Substitutions in a minibinder against GK1096

An arginine, set in a loop between a tyrosine and a proline, marks the site on UPF0298 protein GK1096 from Geobacillus kaustophilus. The site also includes a helix, strands bearing aliphatic and aromatic side chains, and another arginine-containing loop.

Target sequence: MFPKRQGIIVWLHSLKYGKQLRKFGNIHYISKRLKYAVLYCDMEQVDHVMKKLASLPFVKRVEPSYRPFLKLEFESKGEKEKDSPYPLG

Starting binder, 63 residues: GGEEIDAAVSILFRLAGGDEKRLRRILENVDVEFLSPEMVESMSEEAAENLIDRLEEEVERLQ

Co-folded model of the target and the binder:
């Protein structure tokens, strides 16, 4: 089953115009250290939104977030349990 | 909450060449705890900020 919303990672040449990204969706996070923004939009709009973002002169690169397709689980340090799996989402 | 952590992990996955085994080793090197959506949603704000700092440091190192 595909997620209904998709994260989009927008790499910026400059942070100066980063808040203008609000026109394209809710900005969940802006990394000042690495100059990228995290947006989420409906899955139906992803291709359209990514194309529009990539056309902006202050945008360096646009990529989808792969997290929904990664099934990564690590136990806490010092705890290794293999005999009692919890339900996974 | 967890969206910034998810994005950083996704960037690391790309930097790992799309190899989940390599990504797992990278995350272990930064002492990443359990990353289920439930665990990420339950993190304190301070813990989440510390985690994103460590993840972004690794992104910067690998770029």
């Amino acid at each position: 089953m595909f997620p209904k919303r998709q994260g989009i990672i927008v790499w910026l040449h400059s942070l100066k115009y980063g808040k203008q990204l609000r026109k394209f969706g809710n900005i969940h996070y802006i990394s000042k250290r690495l100059k990228y923004a995290v947006l989420y939009c409906d899955m139906e709009q992803v291709d359209h939104v990514m194309k529009k973002l990539a056309s902006l002169p202050f945008v360096k690169r646009v990529e989808p977030s792969y997290r929904p397709f990664l099934k990564l689980e690590f136990e806490s340090k010092g705890e290794k349990e293999k005999d009692s799996p919890y339900p996974l989402g | 909450g967890g969206e910034e952590i998810d994005a950083a992990v996704s960037i690391l996955f790309r930097l790992a060449g799309g190899d989940e085994k390599r990504l797992r080793r990278i995350l272990e090197n930064v002492d990443v705890e359990f990353l289920s959506p439930e665990m990420v949603e339950s993190m304190s704000e301070e813990a989440a900020e510390n985690l994103i700092d460590r993840l972004e440091e690794e992104v910067e190192r690998l770029q």

All structures and binding outcomes here are computer predictions, with nothing measured.

At the start, binder helix 1 lays Ala7 and Ile11 on the target's strands, and its Asp6 pairs with that distinctive target arginine, Arg67. Binder helix 4 meets target Tyr29, Ser31, Arg33, Leu34 and Tyr36. Every substitution is in the binder, and each design is built from and compared with the incumbent, the best design so far.

Design 1, Asp6Ile + Glu20Val + Pro37Glu, is predicted to bind more tightly. The salt bridge to target Arg67 passes from Asp6 to Glu37 in helix 3, where proline had no stable contact. Binder Ile6, Glu37 and Leu35 now gather against target Phe69, while positions 13 and 20 let go of target Leu70. Covering the aromatic ring while keeping the arginine paired may explain the gain, though no substitution is tested alone. All three carry forward.

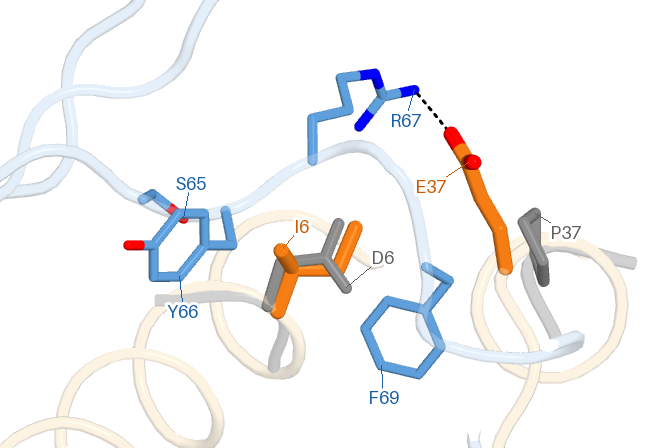
Asp6Ile + Pro37Glu by target Arg67 and Phe69, the old binder overlaid on the new pose, with old side chains gray, new ones orange and target residues blue. The close-ups each come from a single predicted structure, whose polar contacts are dashed; some don't hold up in repeat predictions, and the text doesn't count them.

With design 2, Ala8Leu + Val20Glu + Glu37Pro + Asp53Ser, predicted affinity falls. Pro37 touches the target helix but cannot pair with target Arg67, Glu20 approaches the like charge of target Glu75, and position 53 loses its backbone hydrogen bond to target Arg33. Leu8 reaches target Tyr36, but binder Ile11 and Glu56 stop resting against that ring. Any of these could contribute, and the incumbent stays.

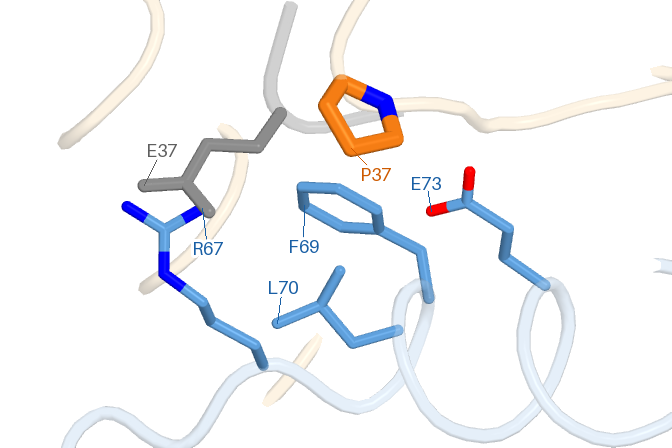
Glu37Pro with target Arg67, Phe69, Leu70 and Glu73.

Design 3 is Ser36Asn + Glu56Leu + Gln63Trp, and the modelled interface deteriorates sharply. No reliable pose emerges, so only the old contacts offer clues. In helix 4, Glu56 hydrogen-bonds to target Tyr29, Ser31 and Tyr36, three hydroxyl-bearing residues that leucine cannot satisfy. That is a plausible cost, though the bulkier residue 63 beside target Trp11 could also matter.

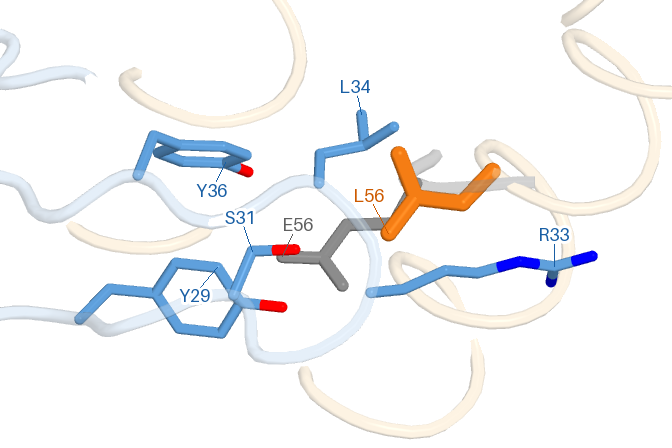
Glu56Leu with target Tyr29, Ser31 and Tyr36.

Design 4 combines Glu3Pro + Phe13Arg + Lys21Ala + Val30Ala, and predicted affinity rises. Pro3 keeps the contact with target His28 but gives up those that glutamate made with target Tyr40 and Arg67. Arg13 only grazes target Tyr66, and neither new alanine in helix 2 holds a target contact. Proline is often comfortable at the start of a helix, but the contacts do not explain the gain. This becomes the incumbent.

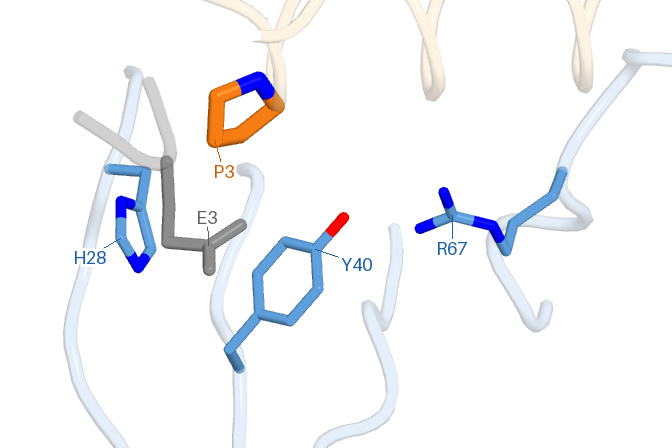
Glu3Pro with target His28, Tyr40 and Arg67.

Design 5, Ile6Glu + Glu37Pro + Glu60Lys, is predicted to bind more weakly. Glu6 takes over the salt bridge to target Arg67 but leaves target Phe69, and Lys60 in helix 4 cannot pair with target Arg33. The pose shifts, adding contacts around the target helix while binder Ser10 loses its hydrogen bond to target Pro64 and its packing against Ser65 and Tyr66. The new contacts apparently fail to compensate.

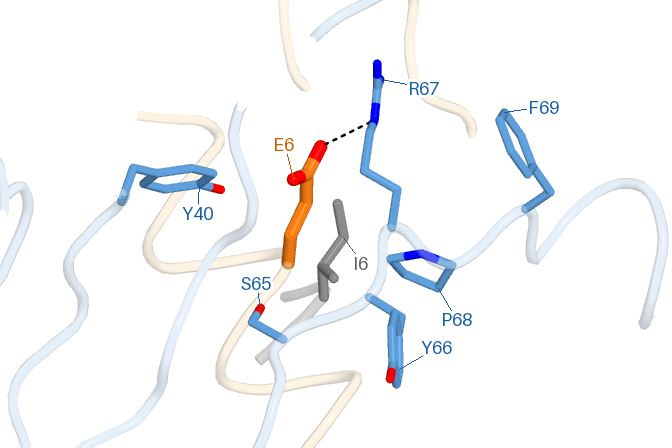
Ile6Glu with target Arg67, Pro68 and Phe69.

For design 6, Ala7Ile + Ala8Trp + Arg14Asp + Glu56Tyr, predicted affinity falls steeply. The binder cannot be placed with confidence. In the incumbent, Ala7 fits against target Ile9 and Val38, where a branched side chain may lack room. Asp14 would turn a salt bridge with target Glu63 into a meeting of like charges, and Tyr56 removes the carboxylate serving the target's hydroxyls. These possible causes cannot be separated.

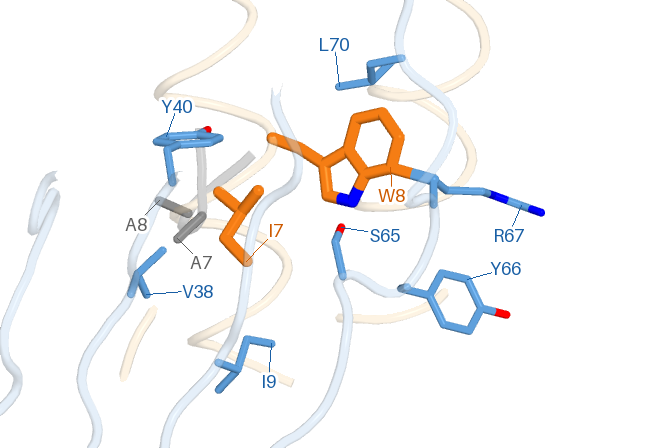
Ala7Ile + Ala8Trp with target Ile9, Val38 and Tyr40.

Design 7 brings Ile6Asp + Ser10Glu + Glu37Pro + Glu60Lys and is predicted to bind far more weakly. Its pose is uncertain. The incumbent's Ser10 hydrogen-bonds to the backbone of target Pro64 and Tyr66, a close approach that the longer, charged glutamate probably cannot reproduce. The glutamates paired with target Arg67 and Arg33 disappear too.

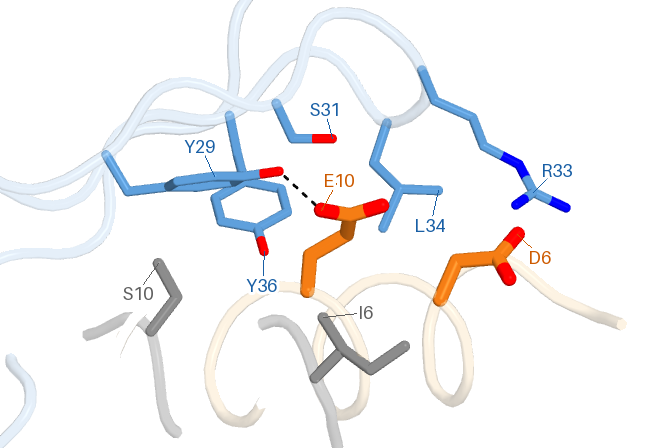
Ser10Glu + Ile6Asp, the old binder overlaid on the new pose, with target Tyr29, Arg33 and Tyr36 drawn.

In design 8, Glu4Trp + Ser36Tyr + Glu37Met, the modelled interface deteriorates severely, leaving no dependable pose. Methionine could in principle cover target Phe69, but it has no charge to offer target Arg67. Large rings may also crowd the places where binder Glu4 meets target Tyr29 and binder Ser36 meets target Glu73.

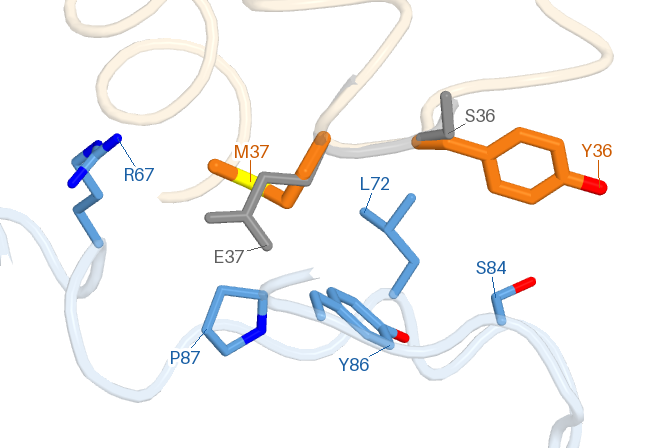
Glu37Met + Ser36Tyr, the old binder overlaid on the new pose, with target Arg67, Leu72 and Tyr86.

Design 9, Pro3Glu + Ile6Asp + Glu37Pro, is predicted to bind much more weakly, and its placement is unresolved. It removes Pro3 from target His28 and both Ile6 and Glu37 from target Arg67 and Phe69. Yet all three replacements are starting residues, so a simple misfit of side chains is an unlikely explanation for so large a drop.

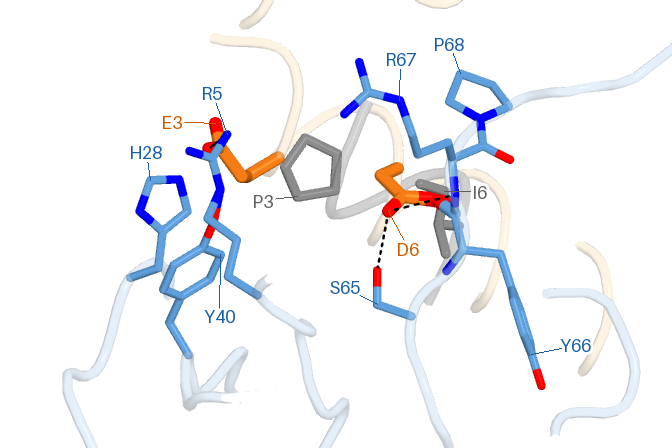
Ile6Asp + Pro3Glu with target His28, Tyr40 and Arg67.

Design 10 introduces Ser10Phe + Glu56Met + Glu60Arg + Gln63Trp, and predicted affinity falls a long way. There is no trustworthy pose to inspect. Phenylalanine and methionine cannot replace the hydrogen bonds of binder Ser10 and Glu56, Arg60 would face the like charge of target Arg33, and Trp63 adds bulk by target Trp11. Lost polar complementarity is a reasonable inference.

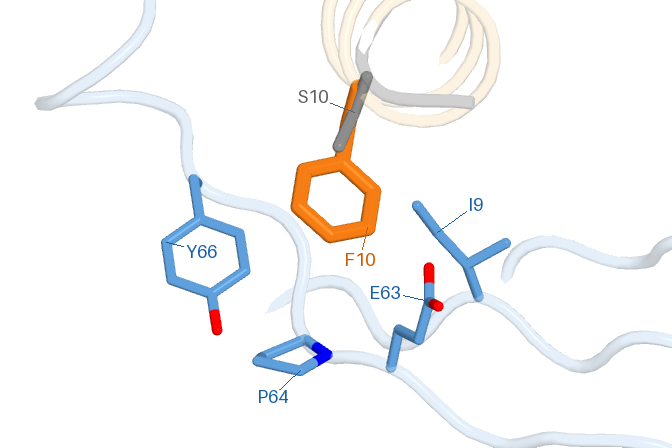
Ser10Phe, the old binder overlaid on the new pose, with target Ile9, Glu63, Pro64 and Tyr66.

Design 11, Val20Glu + Glu37Pro + Ile52Val, leaves predicted affinity about level. Pro37 stays against target Phe69 and reaches target Pro87, while binder Phe34 picks up target Pro85 and Tyr86. These gains may offset lost salt bridges to target Arg67 and Arg33, the departure of binder Ile6 from Phe69, and the lighter touch of Val52 on target Tyr29. Glu37 thus appears dispensable in this setting. Design 4 remains the incumbent.

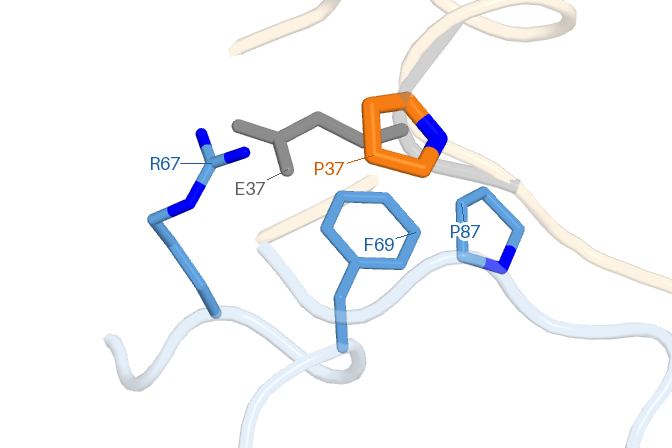
Glu37Pro, the old binder overlaid on the new pose, with target Arg67, Phe69 and Pro87.

With design 12, Ser36Asn + Glu57Ser + Val59Ile, the modelled interface improves slightly. In helix 4, Ser57 hydrogen-bonds to target Arg33, which glutamate only brushed, and binder Glu56 now leans on that arginine as well. Ile59 keeps the contact with target Leu34, and loop residue Asn36 keeps the one with target Glu73. A closer fit around the Arg33 loop may account for the small gain. All three substitutions enter the incumbent.

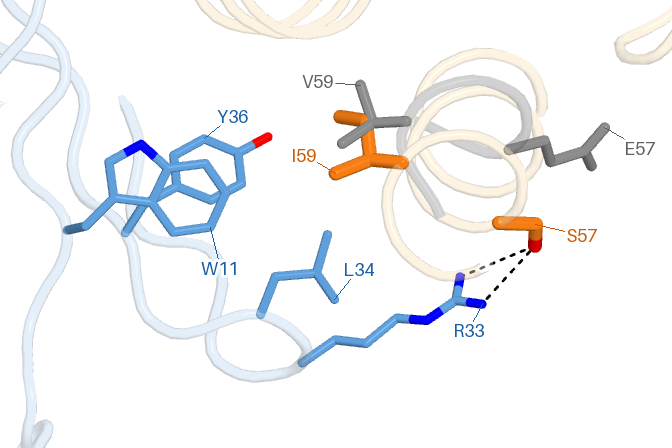
Val59Ile + Glu57Ser with target Trp11, Arg33, Leu34 and Tyr36.

Design 13, Ile6Asp + Val32Thr + Glu37Pro + Ile59Val, is predicted to bind far more weakly and yields no credible pose. Two side chains covering target Arg67 and Phe69 change together, and the one on target Leu34 shrinks. Binder Val32 has no lasting target contact to lose. Weakening two patches at once might be responsible.

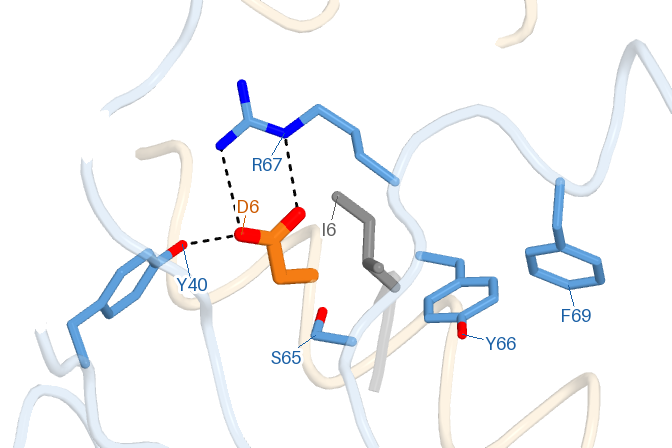
Ile6Asp with target Tyr66, Arg67 and Phe69.

In design 14, Ile6Asp + Asn36Ser + Glu37Pro, predicted affinity is essentially unchanged. Asp6 takes the salt bridge to target Arg67, Pro37 moves to target Leu70 and Ser36 to target Phe74. Binder Arg13 meets target Phe69 as positions 6, 35 and 37 leave it. The same Asp6 and Pro37 occur in designs 7, 9 and 13, so this pair alone cannot explain those large losses. Its effect seems to depend on the surrounding sequence. The incumbent is retained.

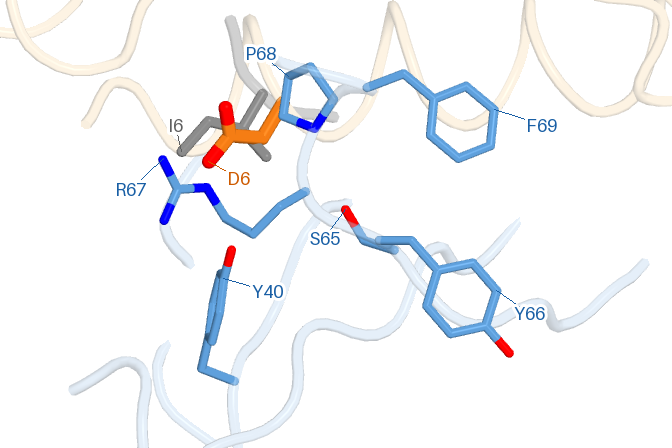
Ile6Asp with target Arg67, Pro68 and Phe69.

Design 15 is Ala7Lys + Asn36Asp + Glu37Pro, and the modelled interface deteriorates greatly, with no well-defined pose. Lysine would push a long, charged chain onto the hydrophobic target residues Ile9 and Val38. Since Pro37 is tolerated in designs 11 and 14, Lys7 is a likely suspect, although Asp36 also brings an acid near target Glu73.

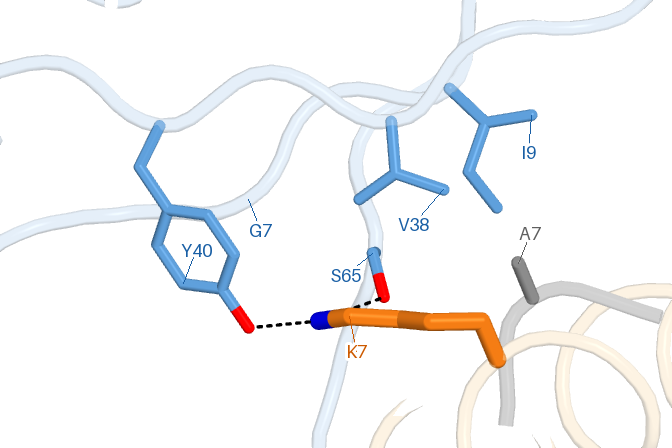
Ala7Lys with target Ile9, Val38 and Tyr40.

Design 16, Arg13Lys + Asn36Asp + Glu41Lys + Asp53Ser, is predicted to bind about as tightly as the incumbent. Ser53 keeps the backbone hydrogen bond to target Arg33 but loses the salt bridge, Asp36 sits by the like charge of target Glu75, and position 41 stays out of contact. New packing may balance the costs, with Lys13 on target Leu72 and binder Val9 and Leu23 on target Phe74. The tolerance of Asp36 here adds to the suspicion of Lys7 in design 15. These substitutions are not carried forward.

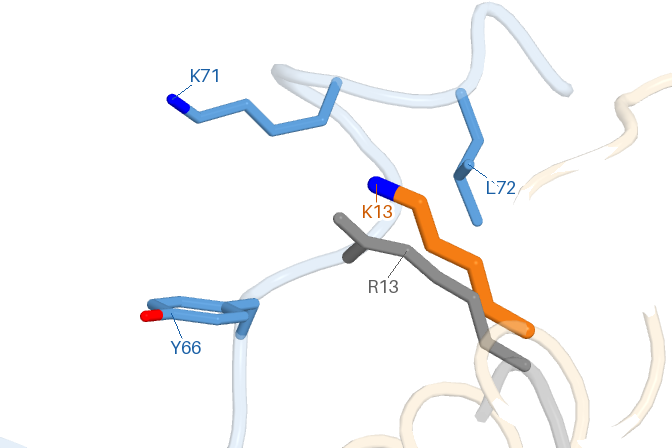
Arg13Lys with target Tyr66, Lys71 and Leu72.

The best overall is design 12, which has a confidently modelled interface and is predicted to bind far more tightly than the start. It carries Glu3Pro + Asp6Ile + Phe13Arg + Glu20Val + Lys21Ala + Val30Ala + Ser36Asn + Pro37Glu + Glu57Ser + Val59Ile.

Final sequence: GGPEIIAAVSILRRLAGGDVARLRRILENADVEFLNEEMVESMSEEAAENLIDRLESEIERLQ

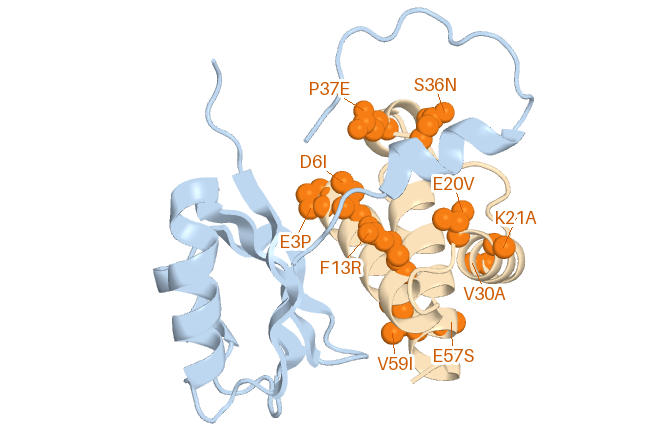
The whole final complex, target pale blue and binder pale orange, with side chains that differ from the start as orange spheres.

The predictions favor a close-fitting helix 1. That means a small Ala7 on target Ile9 and Val38, a hydrophobic Ile11 on target Ile9, Trp11 and Tyr36, a small hydroxyl at position 10 for the target backbone, and a positive Arg14 for target Glu63. On helix 4, they favor the Glu56 carboxylate among target Tyr29, Ser31 and Tyr36, acidic or hydrogen-bonding residues at 53, 57 and 60 around target Arg33, and a branched aliphatic residue at 59 against target Leu34. They also favor an acidic partner for target Arg67 together with cover for target Phe69. Binder Ile6, Leu35 and Glu37 supply this, although other arrangements sometimes do about as well.

The changes to avoid, by these predictions, are bulk or charge at binder positions 7 and 10, hydrophobic or aromatic replacements for Glu56, and a positive charge at 60. Each appears only alongside other substitutions, so these cautions rest on recurring patterns and on chemistry.